# An antibody Fv against an ASCH domain protein from Halorubrum

The target, an ASCH domain-containing protein from Halorubrum, has this sequence: MSSETPSLAFADEHVPRILSGQKTATIRLDLDSRIQLGRSVTFVDSERERFATAVVDDRGYERLAVLARQGVPGHKQYEQPADLVAEMHEYYPDRRVTGDTLADVLYWERESLWE

The starting antibody Fv has these heavy and light variable domains: VH: EVQLQESGPSLVKPSQTLSLTCSVTGDSRNFPVWSWIRKFPGNKLEYMGYIIYKNKTYYHPSLKSRISITRDTSKNQYYLQLNSVTTEDTATYYCASYSGFVWGAGTTVTVSS VL: DIVLTQSPATLSVTPGDSVSLSCRASQSVNKDLHWYQQKSHESPRLLIKYATQLVSGIPSRFSGSGSGTDFTLSINSVETEDFGMYFCQQDEKLPFTFGGGTKLEIK

A model of the two together, with the target as the first chain:
């Protein structure tokens, strides 16, 4: 295993959401396996500049259609599964993304964030 | 139970620099994102930008060449500087937490010769 | 930039009426749409966050609905303290943007 703390990149608009506690979950297709419950993960922006470190509160794994239908606490809501699928395809343009695509969900608590 | 209050001049001449202070009182321990928002005559609101810790900032693209947002955490104060103002910068200026979840009282600034 | 279009610009009502205020986005903002009230001589106050979530301390006569591009703020049985300006705001994409507002006024 790498000795380095793994990182997750976020679009710049998520930086204030994460720091304010409005966003406490993220959906990823290829979440680094080193990111595990109780471990630290570094959050970076679009320029790879660190803006927070979080302790992983939970990690889930589920089909995109189910995530969109059920909702993900601490994550934006989608009107229908197709909206989530389209957004994920924008982030992963080289993949076939459908409602049946499995994704990781990473959770953290705002209170566990530090610089 | 956090209060935000803007202070600064109410009248600024064209081409000068507008400088405003946001003073934060009450429990401010978990306020990592501070924003400036302005309201023009005619009720148009514009999100100007934010500052977070390590002094990382975001500025509205239309303002990027002349805006500066800074802070002094020891004084619990946040600052807006807007250079080279014109009459089109006449507005009520607000500081706010995050994108506008808690707002200051606002301060009206007129840019006039 | 995402443009938010509020309609109507002015809504004249009698206390006790129920009303709906519209906010339409130029592209999807999912549920990242918030509603604010601004009364005369006051700063804006958050009413609804994330399209539908009533903020603590806001009267239950306020409600929000919608997702994507079409959003509605509803006020059941308008009270005299409800008159003022109402703004929508999106924080889905930078720059964050506001609607032009709806003025709720007494008929």
């Amino acid at each position: 295993m790498s000795s380095e703390t793994p990182s997750l990149a976020f679009a710049d608009e998520h930086v204030p959401r994460i720091l304010s506690g409005q966003k406490t979950a993220t959906i990823r297709l290829d979440l680094d396996s080193r990111i595990q419950l109780g471990r630290s993960v570094t959050f970076v922006d679009s320029e790879r500049e660190r803006f927070a470190t979080a302790v992983v509160d939970d990690r889930g794994y589920e089909r995109l259609a189910v995530l969109a239908r059920q909702g993900v606490p601490g994550h934006k809501q989608y009107e229908q599964p197709a909206d989530l699928v389209a957004e994920m395809h924008e982030y992963y343009p080289d993949r076939r993304v459908t409602g049946d695509t499995l994704a990781d969900v990473l959770y953290w608590e705002r209170e566990s964030l530090w610089e | 139970e956090v209060q935000l209050q803007e202070s600064g001049p109410s009248l600024v001449k064209p081409s000068q620099t507008l400088s405003l202070t946001c003073s934060v009182t009450g429990d401010s321990r978990n306020f990592p994102v501070w924003s400036w928002i302005r309201k023009f005559p005619g009720n148009k609101l514009e999100y100007m930008g934010y500052i977070i810790y390590k002094n990382k900032t975001y500025y509205h693209p239309s303002l990027k060449s002349r805006i500066s947002i800074t802070r002094d955490t020891s004084k619990n104060q946040y600052y807006l500087q807007l250079n080279s103002v014109t009459t089109e910068d006449t507005a009520t200026y607000y500081c706010a937490s995050y994108s506008g979840f808690v707002w200051g009282a606002g301060t009206t600034v007129t840019v006039s010769s | 930039d995402i443009v938010l279009t509020q309609s109507p610009a002015t809504l004249s009502v009698t206390p006790g009426d129920s009303v709906s205020l519209s906010c339409r986005a130029s592209q999807s903002v999912n549920k990242d749409l918030h509603w604010y009230q601004q009364k005369s001589h006051e700063s804006p106050r958050l009413l609804i966050k994330y399209a539908t979530q009533l903020v603590s301390g806001i009267p239950s006569r306020f409600s929000g609905s919608g997702s994507g591009t079409d959003f509605t703020l509803s006020i059941n049985s308008v009270e005299t303290e409800d008159f003022g300006m109402y703004f929508c705001q999106q924080d889905e994409k930078l720059p964050f943007t506001f609607g032009g507002g709806t003025k709720l006024e007494i008929k």

Numbering is sequential along each chain. Antibody residues are marked heavy or light, and unmarked residues belong to the target. All structures and effects on binding come from computation, and none is measured.

The site centres on a helical stretch from D12 to S20. In the starting complex, heavy V33, Y50 and Y98 and light F96 gather around P16, while heavy P32, V33 and I52 meet L19. Charged residues lie around them: light D32 pairs with R17, light E92 with K76, and heavy K56 with D45 and E49. Each design is compared with the parent, the best sequence up to that point.

## 1. Heavy Y53W

Heavy Y53W is predicted to strengthen binding and becomes the parent. The tyrosine, in CDR-H2, touches only E115. Tryptophan keeps that contact and also reaches L19, A52, L113 and W114, while neighbouring heavy K54 gains a backbone hydrogen bond to E115. The larger ring probably helps by covering a mostly nonpolar patch that tyrosine leaves unused.

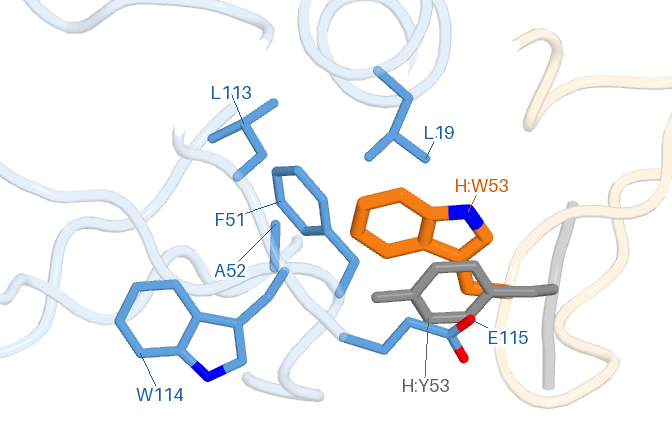
Heavy Y53W with L19, F51, A52 and L113 to E115, showing the old side chain in gray, the new one in orange and target residues in blue. These views use one predicted model apiece and draw its polar contacts as dashes; only those that persist from model to model count as bonds in the text.

## 2. Heavy Y50V

With heavy Y50V the ranking holds level, and the parent stays. Valine gives up the tyrosine's contact with P16. Elsewhere in CDR-H2, heavy I52 reaches V15 and heavy Y58 reaches D12, although heavy W53 leaves L113. The gains and losses may roughly cancel.

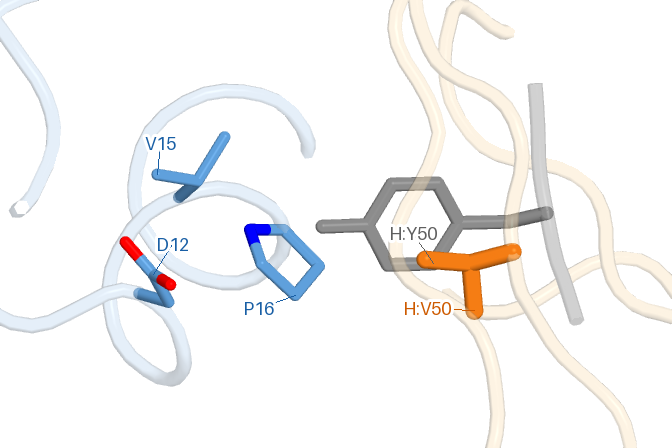
Heavy Y50V with D12, V15 and P16.

## 3. Light E92K

Light E92K makes no clear difference to the prediction and is not kept. The glutamate, in CDR-L3, forms salt bridges with R17 and K76 but lies close to acidic E87. Lysine reverses the arrangement, pairing with E87 and E90 while facing the like charge of K76. On this mixed surface, either charge seems to find both partners and repulsion.

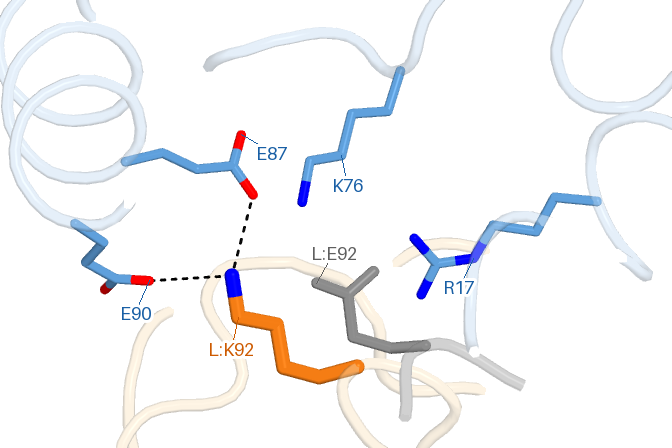
Light E92K with R17, K76, E87 and E90.

## 4. Light D32G

Light D32G ranks alongside the parent, which is retained. Glycine removes the salt bridge between this CDR-L1 position and R17 and offers no lasting contact in return. The ion pair apparently contributes little, perhaps because its attraction only just repays the cost of drawing the charges out of water.

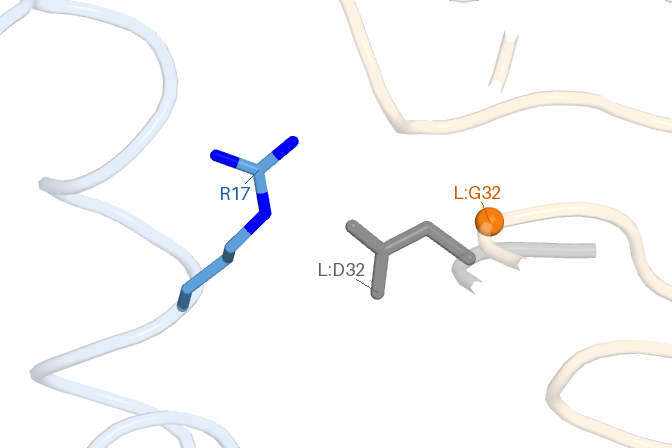
Light D32G with R17.

## 5. Heavy Y98I + light L94R

Heavy Y98I + light L94R comes out far behind in the prediction and is dropped. In the parent, heavy Y98 of CDR-H3 spans P16, R17, S20 and Q22, and light L94 of CDR-L3 rests against D12 and E13. One replacement removes a broad ring and the other puts a charge in place of a hydrocarbon. The variant has no reliable docking arrangement, and this pair alone cannot show which change is responsible.

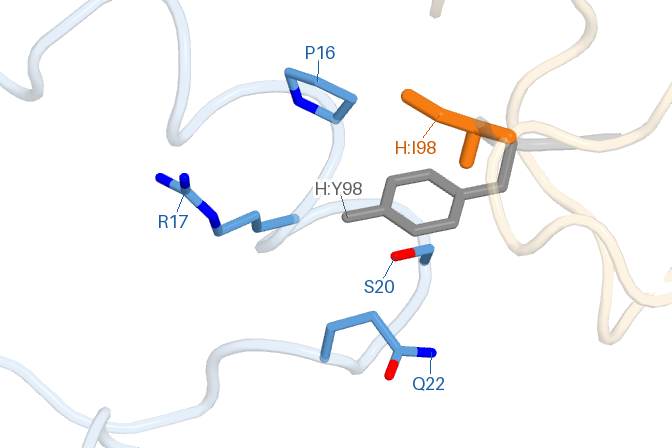
Heavy Y98I, laid onto the parent's pose, with P16, R17, S20 and Q22.

## 6. Heavy K56I + light F96L

Weaker binding is predicted for heavy K56I + light F96L, so the parent stands. Isoleucine cannot make the lysine's salt bridges with D45 and E49, and leucine lacks the flat ring that light F96 sets against P16. Either loss could matter, but the modelled complex is too uncertain to reveal new contacts.

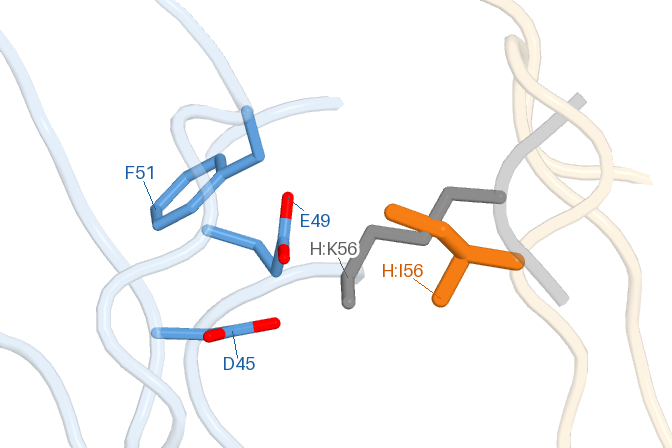
Heavy K56I with D45, E49 and F51.

## 7. Heavy K54F

Heavy K54F leaves predicted binding about where it was and is set aside. Phenylalanine removes a positive charge near R50, lies against R50 and F51, and preserves the backbone hydrogen bond to E115. Peripheral contacts with R110 and E79 disappear. Relieving the apparent charge conflict brings no net benefit here.

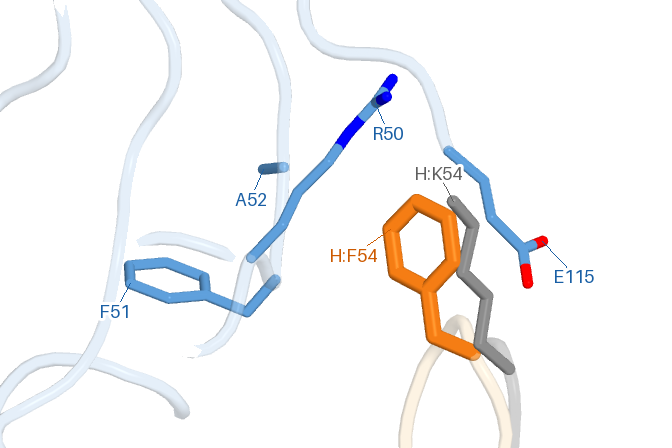
Heavy K54F with R50, F51, A52 and E115.

## 8. Heavy P32R + heavy K56S

Heavy P32R + heavy K56S ranks about level with the parent and is not carried forward. The CDR-H1 proline touches L19 and R110, whereas arginine hydrogen-bonds to the backbones of L19 and L113. Serine abandons the salt bridges with D45 and E49. The antibody also shifts on the target, and heavy W53 loses W114. The heavy K56 ion pairs are therefore dispensable in this combination, though the arginine may be compensating.

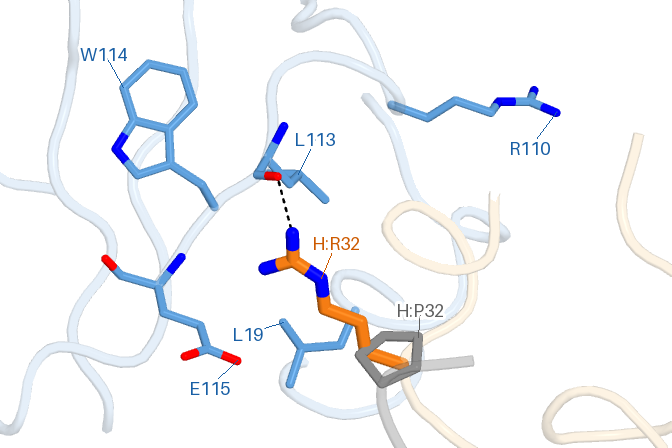
Heavy P32R with L19, R110, L113, W114 and E115.

## 9. Heavy K56R

The prediction changes little with heavy K56R, and lysine stays. Arginine maintains the salt bridge with D45 but exchanges the one with E49 for a hydrogen bond to the R50 backbone. Both basic side chains appear to suit this acidic edge.

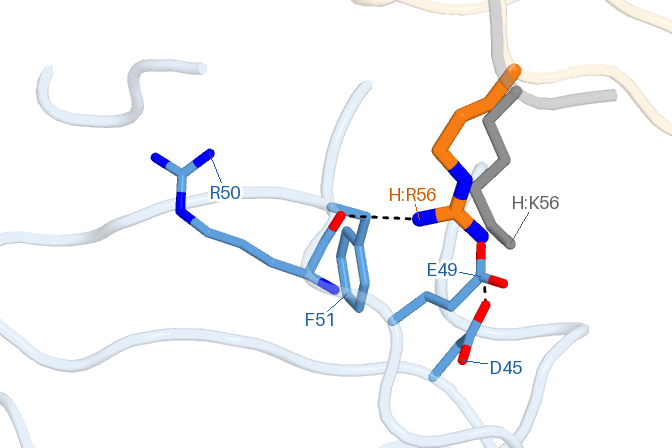
Heavy K56R with D45, E49, R50 and F51.

## 10. Heavy F31I

Heavy F31I ranks neither higher nor lower, leaving the parent in place. Both side chains only graze R110, so this CDR-H1 position probably has little direct role in recognition. Some CDR-H2 contacts move toward F51 and away from L113 and E115, with no evident net effect.

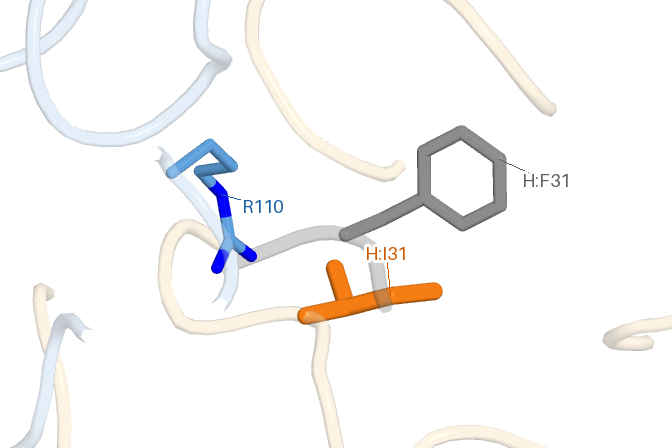
Heavy F31I with R110.

## 11. Heavy Y98I + light F96P

Heavy Y98I + light F96P ranks lower and is discarded. Both original rings lie against P16, and proline also constrains the CDR-L3 backbone. No dependable pose emerges. Loss of aromatic cover over the helix is a plausible cause, although neither replacement is tested alone.

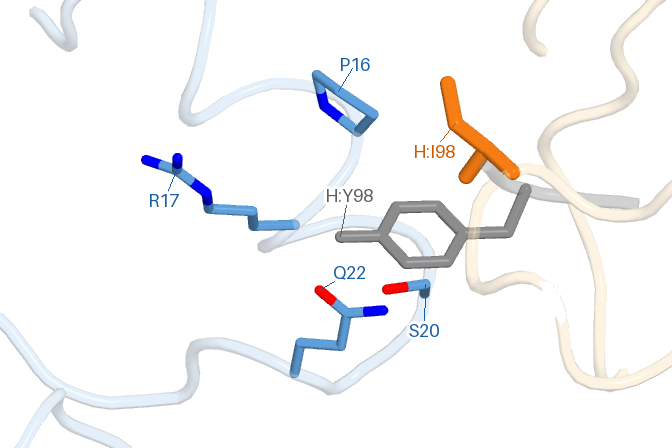
Heavy Y98I with P16, R17, S20 and Q22.

## 12. Light L94K

Light L94K is predicted to bind much more weakly and is not adopted. Leucine lies against D12 and E13, so lysine might seem a natural partner, yet the variant fails to settle into a trustworthy pose. The position probably needs nonpolar bulk against the helix, and nearby acids do not guarantee a well-placed salt bridge. This suggests that light L94R could account for much of the loss in design 5.

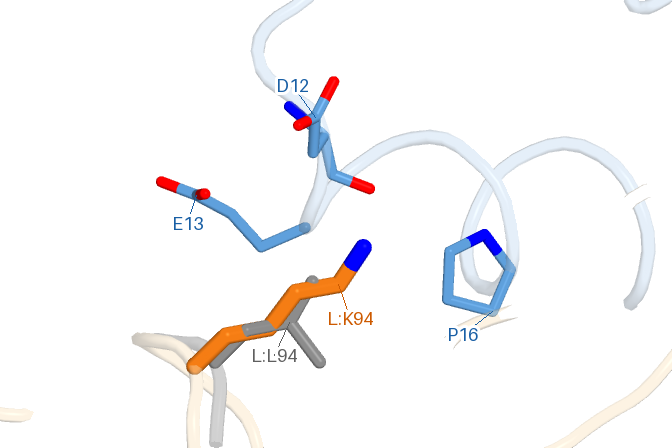
Light L94K, laid onto the parent's pose, with D12, E13 and P16.

## 13. Heavy Y50E

Heavy Y50E falls far behind in the prediction, and the parent is unchanged. A carboxylate replaces the ring that touches P16, and the docking becomes uncertain. Since valine is tolerated, losing the ring is unlikely to be the whole cause. The likelier problem is a negative charge beside nonpolar V15 and P16 and near acidic D12.

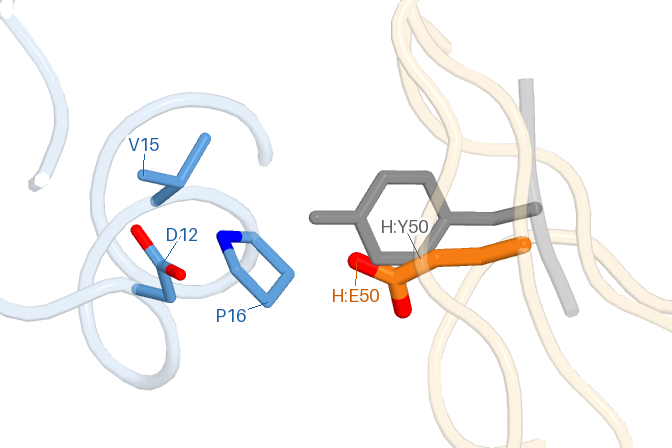
Heavy Y50E with D12, V15 and P16.

## 14. Heavy K54R + light D32F

Heavy K54R + light D32F comes out ahead in the prediction, and both replacements pass into the new parent. Arginine keeps the backbone hydrogen bond to E115 and now lies against R50 despite their like charges. Phenylalanine trades the salt bridge with R17 for close contact with R17 and K76. Arginines can stack on one another, and an aromatic face suits long basic side chains, so either replacement or both may supply the gain.

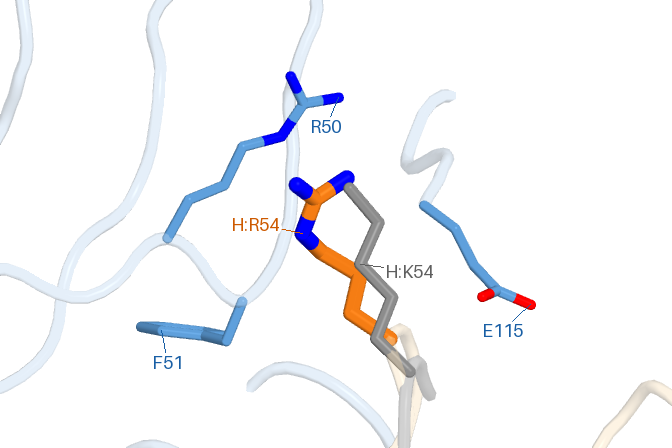
Heavy K54R with R50, F51 and E115.

## 15. Heavy Y50F

Heavy Y50F is predicted to bind far more tightly and takes over as the parent. Only a hydroxyl is removed, and the ring still meets P16. Heavy I52 gains V15 and F51, and heavy W53 hydrogen-bonds to the F51 backbone, while some polar contacts with E115 are lost.

Similar gains accompany valine in design 2, so the contacts alone do not explain the size of the effect. One reading is that this spot disfavours polar groups but rewards a ring. Glutamate fails on both counts, tyrosine and valine each satisfy one, and phenylalanine satisfies both.

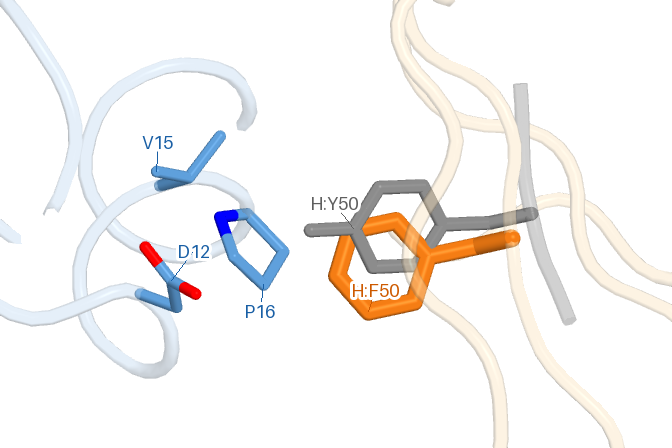
Heavy Y50F with D12, V15 and P16.

## 16. Light L94W

Light L94W ranks much like the parent, so leucine remains. Tryptophan touches E13 and adds a backbone hydrogen bond with it, but loses D12. Set beside the lysine result, this suggests that nonpolar character matters more here than exact size.

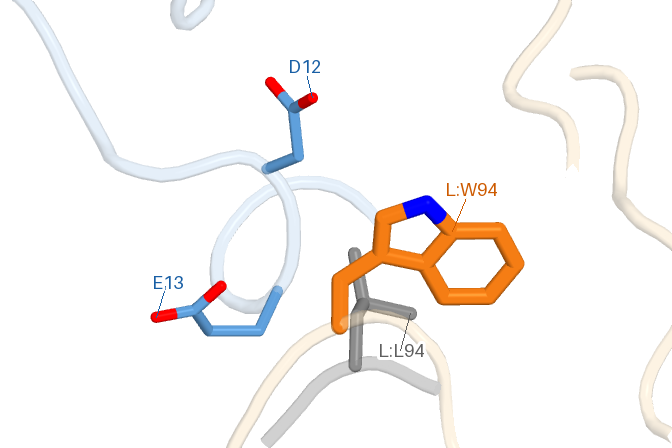
Light L94W with D12 and E13.

## What the target asks of a binder

The best design overall is design 15, which carries heavy Y50F + heavy Y53W + heavy K54R + light D32F. It ranks far higher than the start, and its interface is predicted with confidence.

Its sequences are: VH: EVQLQESGPSLVKPSQTLSLTCSVTGDSRNFPVWSWIRKFPGNKLEYMGFIIWRNKTYYHPSLKSRISITRDTSKNQYYLQLNSVTTEDTATYYCASYSGFVWGAGTTVTVSS VL: DIVLTQSPATLSVTPGDSVSLSCRASQSVNKFLHWYQQKSHESPRLLIKYATQLVSGIPSRFSGSGSGTDFTLSINSVETEDFGMYFCQQDEKLPFTFGGGTKLEIK

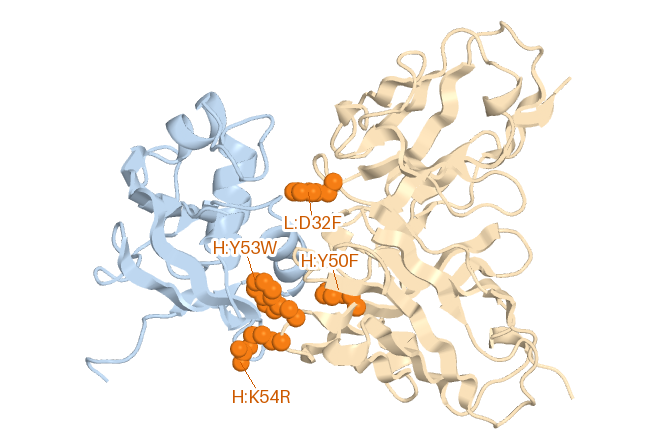
The whole final complex, with the target in pale blue, the antibody in pale orange and the side chains that differ from the start as orange spheres.

The predictions favour a nonpolar, largely aromatic surface over V15, P16 and L19. The clearest preferences are phenylalanine at heavy 50, against P16, and tryptophan at heavy 53, reaching L19 and L113 to E115. Light 94 is best kept hydrophobic, as leucine or tryptophan. Heavy Y98 and light F96 also cover P16 and seem worth preserving, although the evidence comes only from paired replacements.

Around this core, arginine at heavy 54 and phenylalanine at light 32 are favoured as a pair. Heavy 56 accepts lysine or arginine near D45, light 92 accepts either charge, and heavy 31 accepts isoleucine as readily as phenylalanine.

The main thing to avoid is charge against the D12 to P16 face of the helix. Glutamate at heavy 50 and lysine at light 94 are each predicted to weaken binding greatly, even though the lysine appears to complement the acids beside it.